# Mutating a minibinder against endoribonuclease YbeY

The target was the endoribonuclease YbeY from Candidatus Jorgensenbacteria. Its site combined strands bearing aromatic and acidic side chains, a proline-rich loop and a helical stretch.

Target sequence: MTREDRAGRGRVEVAYDCFRFKHVAGTVARAVRAALFFGKKEKTAVFVFLVSDSVMAKINRETRGKNRATNVLSFVPPGGFPHPEAGDKNPYLGEIYLAPDFIKKSREDIAFLAIHAALHLLGYSHAQNNDRIEMEACEKKIYSAYVKHHHRN

Starting 74-residue minibinder: MRIVKFYSESSNSELIYDIETKILNSYDADTGELVASGQGDISPGVPAWVVKKFGLTIEEALDLVDAVKEEEKK

All structures, and all gains, losses and neutral effects, were computational estimates rather than measurements. Each mutant was made from, and compared with, the best design so far, called the template. Mutated residues belong to the binder, and their contact partners to the target.

## Ser43Glu + Ile58Asn

Loop residue Ser43 had no steady contact, whereas Ile58 in helix 2 lay against target Ala15, Tyr16, Asp17, Phe49 and Val51. The predicted outcome for binding was a loss. No reliable pose emerged, perhaps because polar asparagine suited this largely hydrophobic patch poorly.

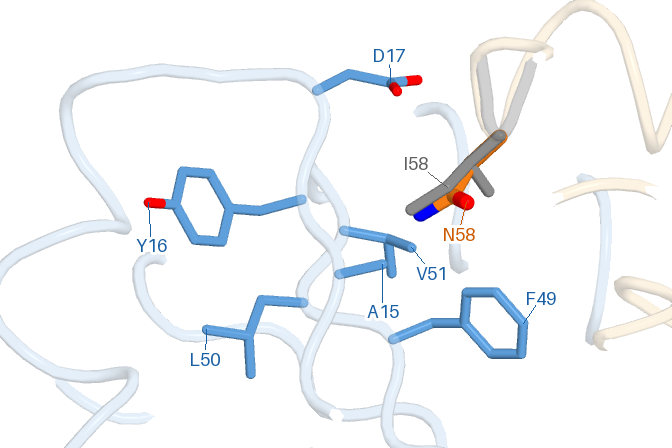
Ile58Asn overlaid on the template's pose, with the old side chain gray, the new one orange, and target residues including Phe49 and Val51 blue. These views use one predicted model apiece and draw its polar contacts as dashes; some don't hold up in repeat predictions, and the text doesn't count them.

## Ala48Ile + Leu62Phe

Ala48 in helix 1 touched target Phe47 and hydrogen-bonded through its backbone to Glu95; Leu62 in helix 2 touched target Ile59. After these mutations, predicted affinity was lower. The binder's placement became uncertain, possibly through crowding by either larger side chain.

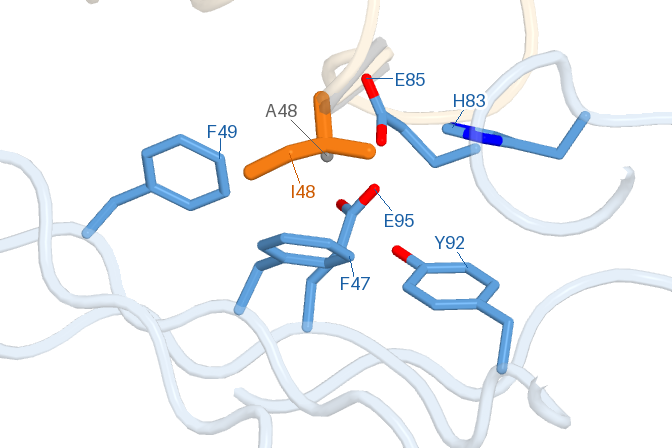
Ala48Ile beside target Phe47, Phe49 and Glu95.

## Thr57Asp + Glu59Lys

Loop residue Thr57 and helix 2 residue Glu59 both contacted target Asp17. Against the template, the computed result was a loss. No convincing complex formed; new repulsion between aspartates may have outweighed any benefit from lysine.

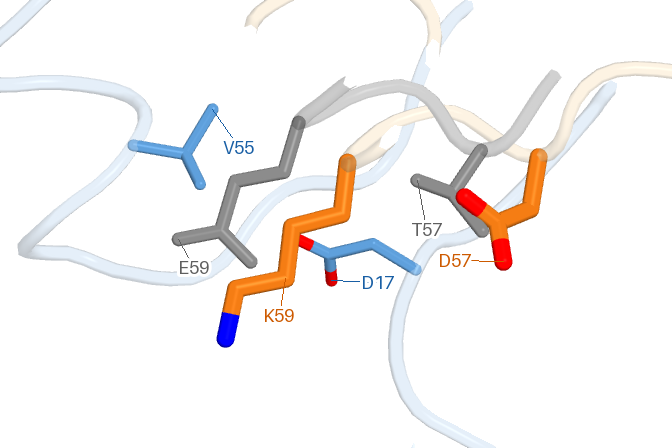
Thr57Asp + Glu59Lys near target Asp17 and Val55.

## Gln39Arg + Trp49Val

Strand residue Gln39 grazed target Pro84, while Trp49 in helix 1 rested on it. The mutant was predicted to be affinity-lowering. Its pose was unresolved, and valine may have been too small to replace tryptophan's broad ring.

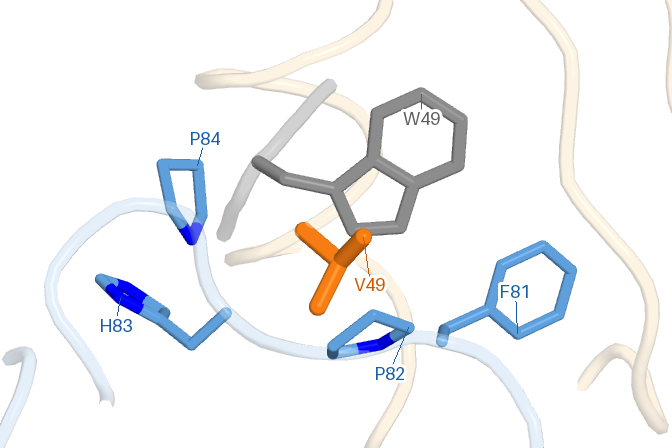
Trp49Val beside target Phe81 through Pro84.

## Val46Leu + Glu59Arg

Loop residue Val46 touched target Phe49 and Tyr97; Glu59 met Asp17 and Val55. The modelled effect on target engagement was a loss. Without a dependable pose, contacts could not explain it.

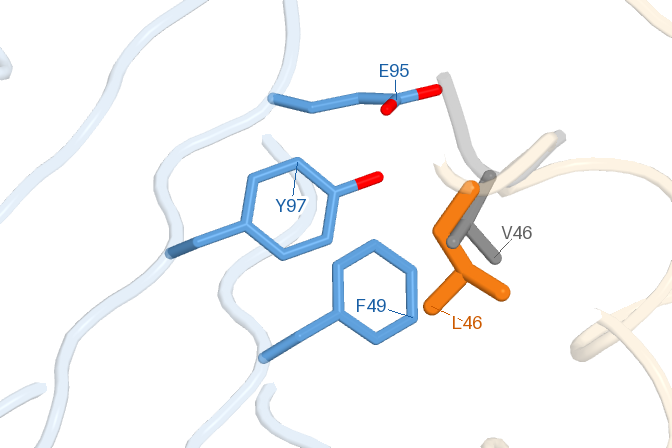
Val46Leu near target Phe49, Glu95 and Tyr97.

## Ala48Ser + Glu59Met

Ala48 adjoined target Phe47, and Glu59 sat near the like-charged Asp17. With both replaced, expected affinity was lower. No clear binding mode appeared; serine's hydroxyl may have been unwelcome beside the aromatic ring.

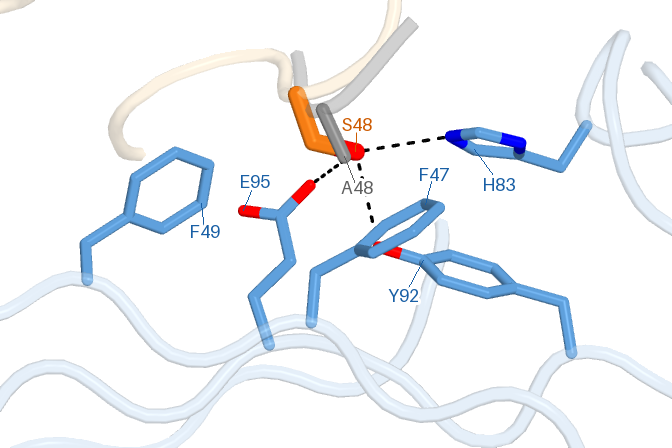
Ala48Ser near target Phe47 and Glu95.

## Gly45Lys + Val46Met

Loop residue Gly45 only brushed target Glu95 and Tyr97, while Val46 lay on Phe49 and Tyr97. The predicted binding outcome was a large gain, and this mutant became the template.

Lys45 reached target Thr63 and Phe75, and Met46 settled among Phe75, Pro77, Phe81, Tyr92 and Glu95. Binder Pro44 and Pro47 also gained contacts. Flexible methionine probably fitted the aromatic cluster while lysine's long stem added packing, although their contributions were not separated.

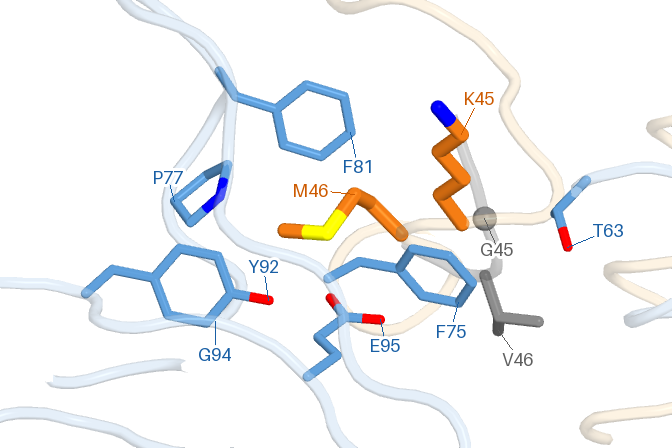
Gly45Lys + Val46Met among target Thr63, Phe75, Phe81 and Tyr92.

## Pro47Arg + Ile58His

Pro47 in helix 1 covered target Phe49 and Tyr97; Ile58 met Asp17, Phe49 and Val51. The pair was computed to be strongly affinity-lowering. No trustworthy pose remained, perhaps because bulky polar groups disrupted packing around target Phe49.

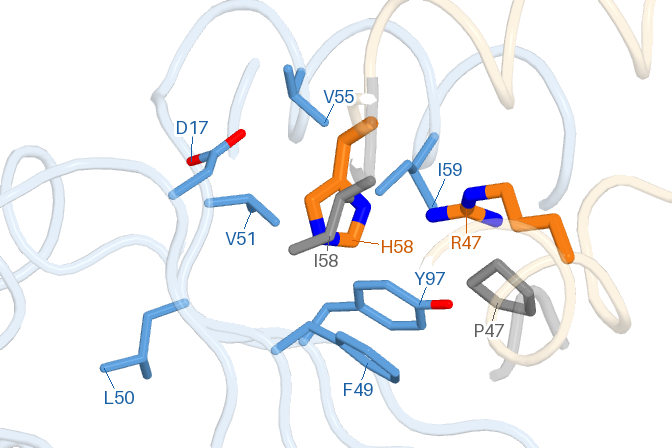
Pro47Arg + Ile58His near target Phe49, Val51 and Tyr97.

## Pro44Tyr + Ile58Leu

Loop residue Pro44 touched target Glu62 and Thr63, with a backbone hydrogen bond to Tyr97; Ile58 adjoined Asp17, Phe49 and Val51. The predicted outcome for engagement was an improvement, and both mutations were kept.

Tyr44 retained the Glu62 contact and the hydrogen bond, while Leu58 packed only against Phe49. The sparser contacts did not explain the gain, though leucine's greater helix propensity may have helped.

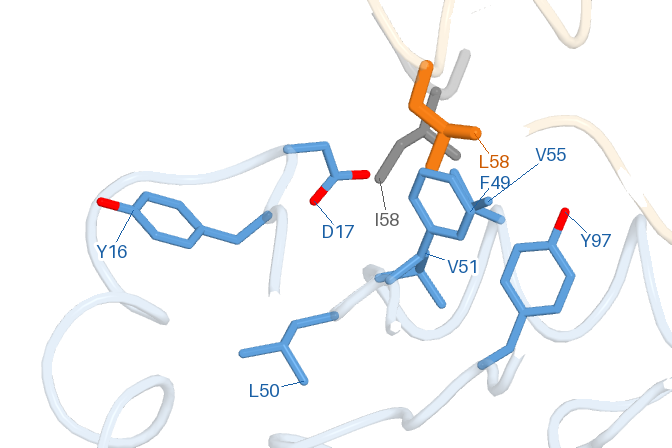
Ile58Leu near target Asp17, Phe49 and Val51.

## Leu58Gln + Leu62Tyr

Leu58 rested on target Phe49, while Leu62 now only skimmed the target helix. After mutation, predicted affinity was much lower. The binder could not be placed reliably, consistent with a need for aliphatic packing at position 58.

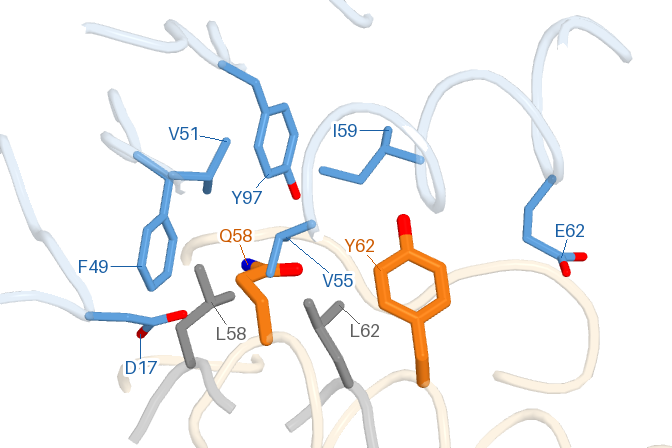
Leu58Gln + Leu62Tyr near target Phe49, Val55 and Ile59.

## Asp41Ile + Leu58Tyr

Loop residue Asp41 scarcely reached target Phe81; Leu58 contacted Phe49. Relative to the template, the computed outcome was a large loss. Ile41 remained peripheral, and Tyr58 touched target Phe49 and Val51. The binder's own Val51 lost contact with Phe49, suggesting that the ring disturbed neighboring packing.

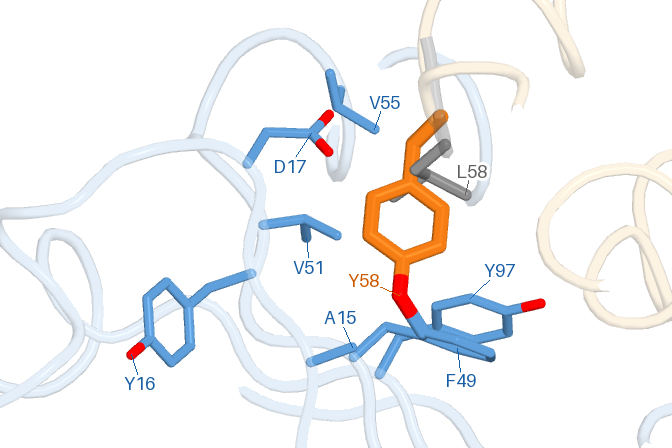
Leu58Tyr beside target Asp17, Phe49 and Val51.

## Met46Gln + Ala48Leu

Met46 occupied the aromatic cluster, and Ala48 touched target Phe47, Phe49, Pro84 and Glu95. This mutant was modelled as strongly affinity-lowering. Leu48 kept those partners, but Gln46 retained only Pro77 and Phe81, and binder Val51 left target Phe49. Reduced hydrophobic packing was a likely cause.

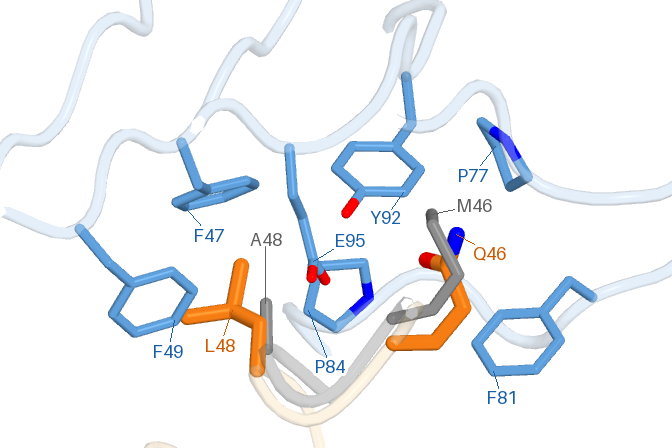
Met46Gln + Ala48Leu among target Phe47, Phe49, Pro77 and Phe81.

## Lys45Ala + Ala48Phe

Lys45 lay along target Thr63 and Phe75, and Ala48 nestled against Phe47 and Phe49. The predicted effect on engagement was a large loss. The pose became uncertain, plausibly through lost packing at position 45, crowding at 48, or both.

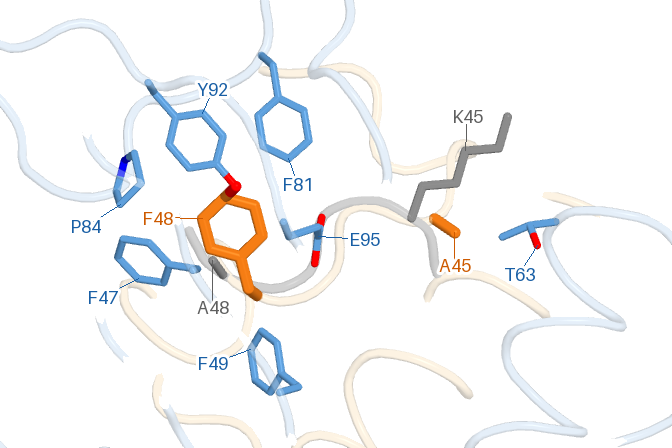
Lys45Ala + Ala48Phe near target Phe47, Phe49 and Thr63.

## Pro47Asn + Lys53Gln

Pro47 contacted target Phe49 and Tyr97, while Lys53 in helix 1 grazed His83, Pro84 and Ala86. After these mutations, predicted affinity was higher, and both entered the template.

Asn47 stayed on Phe49 and hydrogen-bonded to Tyr97 and, through its backbone, to Glu95. Gln53 touched Ala86 and bonded to the His83 backbone. Unlike proline, asparagine has a backbone NH to donate. Together, the new bonds probably outweighed the one lost between binder Tyr44 and target Tyr97.

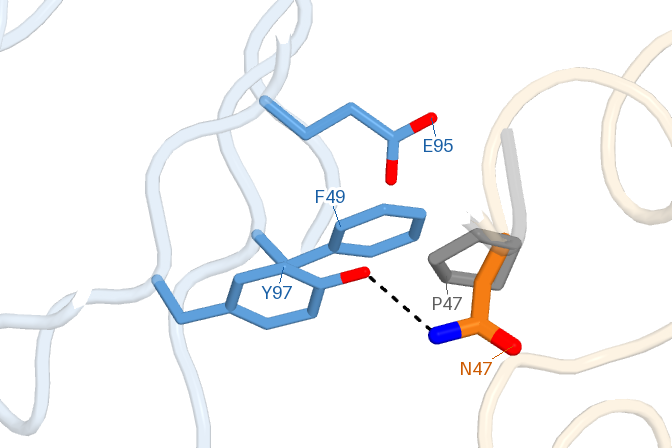
Pro47Asn beside target Phe49, Glu95 and Tyr97.

## Leu58Tyr + Asp66Tyr

Leu58 touched target Phe49 and Tyr97; Asp66 in helix 2 formed a salt bridge with target Lys58. The computed binding outcome was a large loss. No credible pose emerged, and removing the bridge may have compounded a poor fit at binder position 58.

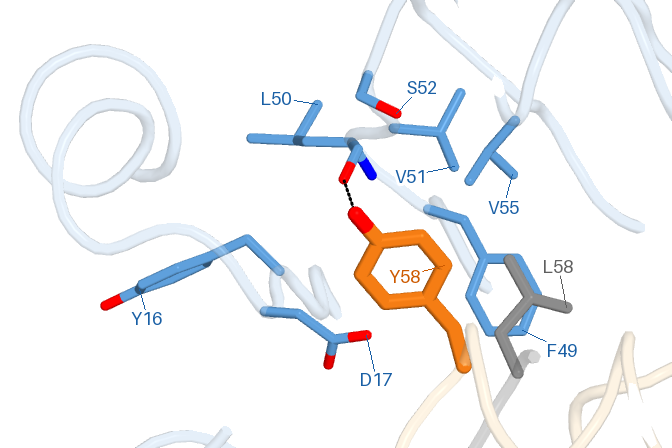
Leu58Tyr near target Phe49, Val51 and Val55.

## Ala48Tyr + Leu58Thr

Ala48 and Leu58 both bordered target Phe49. The mutant was predicted to be strongly affinity-lowering. Tyr48 added contacts with target Phe81, Pro82 and Tyr92, but Thr58 lacked leucine's contact with Tyr97, and binder Gln53 and Glu59 lost packing. Accommodating the ring may have shifted the binder, or threonine may have packed too poorly.

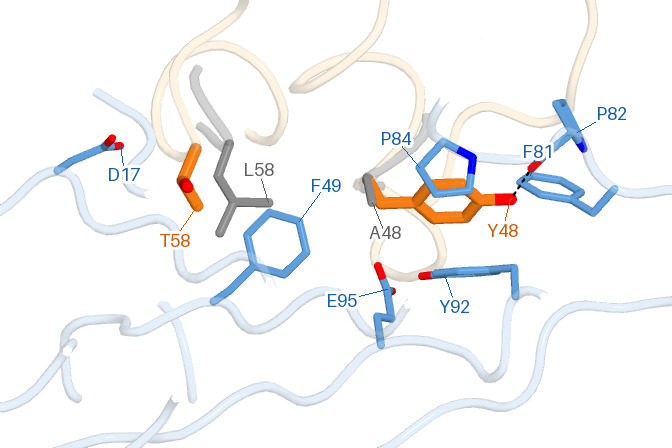
Ala48Tyr + Leu58Thr among target Asp17, Phe49, Phe81 and Pro82.

## Met46Leu + Lys52Tyr

Met46 sat in the aromatic cluster; Lys52 in helix 1 formed salt bridges with target Glu13 and Glu85. The predicted outcome for engagement was essentially no change, so the template stayed.

Leu46 kept all of methionine's partners except Tyr92. Tyr52 lay against target Arg3, Arg6, Glu13, Phe47 and Pro84, perhaps compensating for the lost bridges.

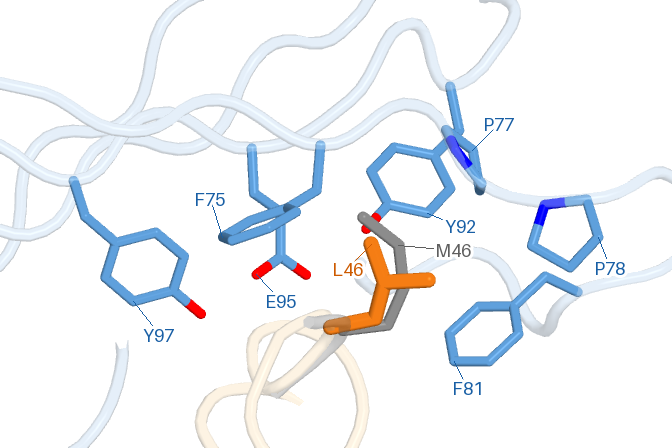
Met46Leu among target Phe75, Pro77 and Phe81.

## Tyr44His + Lys52Val

Tyr44 touched target Glu62, and Lys52 supplemented its salt bridges by contacting Phe47 and Pro84. Afterward, expected affinity was much lower. The pose was unresolved; short valine probably supplied neither lysine's charge pairing nor tyrosine's reach.

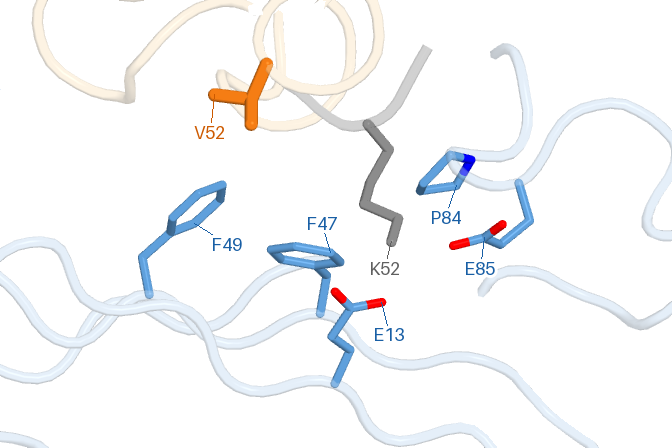
Lys52Val overlaid on the template's pose, near target Glu13, Phe47 and Glu85.

## Asn47Glu + Glu59Tyr

Asn47 hydrogen-bonded to target Glu95 and Tyr97, while Glu59 touched Val55. Compared with the template, the modelled result was a large loss. Tyr59 reached target Asp17, Cys18 and Phe19, but Glu47 made only glancing contacts, and binder Met46 lost much of its packing. Repulsion from target Glu95 probably displaced this segment.

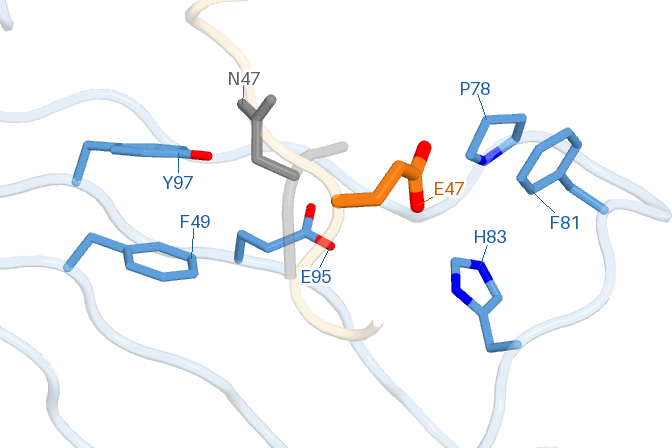
Asn47Glu near target Phe49, Glu95 and Tyr97.

## Gly45Lys + Val46Met + Pro44Tyr + Ile58Leu + Pro47Asn + Lys53Gln

The best design carried these six mutations. It had a confidently modelled interface and was predicted to bind far better than the start.

Final sequence: MRIVKFYSESSNSELIYDIETKILNSYDADTGELVASGQGDISYKMNAWVVKQFGLTLEEALDLVDAVKEEEKK

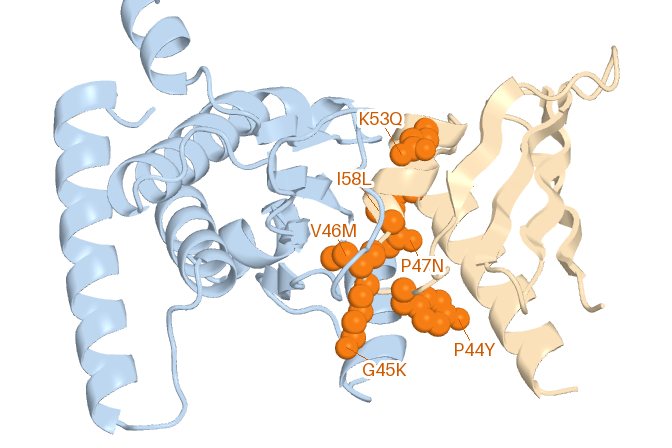
The final complex, with the target pale blue, the binder pale orange and the mutated side chains as orange spheres.

## What the target wanted from a binder

The predictions favored an interface carried by binder positions 44 to 53, supported by helix 2. Because mutations came in pairs, individual preferences remained inferences.

For packing, they favored tyrosine at 44, long-chained lysine at 45, and methionine at 46 among target Phe75, Phe81 and Tyr92, with leucine tolerated there in one pairing. Small alanine suited 48, broad tryptophan 49, and aliphatic leucine 58, against target Phe49. For polar contacts, they favored neutral amides at 47 and 53, lysine or possibly tyrosine at 52 near target Glu13, and aspartate at 66 opposite target Lys58.

The predictions argued against enlarging Ala48, placing polar or aromatic residues at 58, putting glutamine at 46, adding charge at 47 or aromatic bulk at 62, and shortening the side chains at 45, 49 or 52.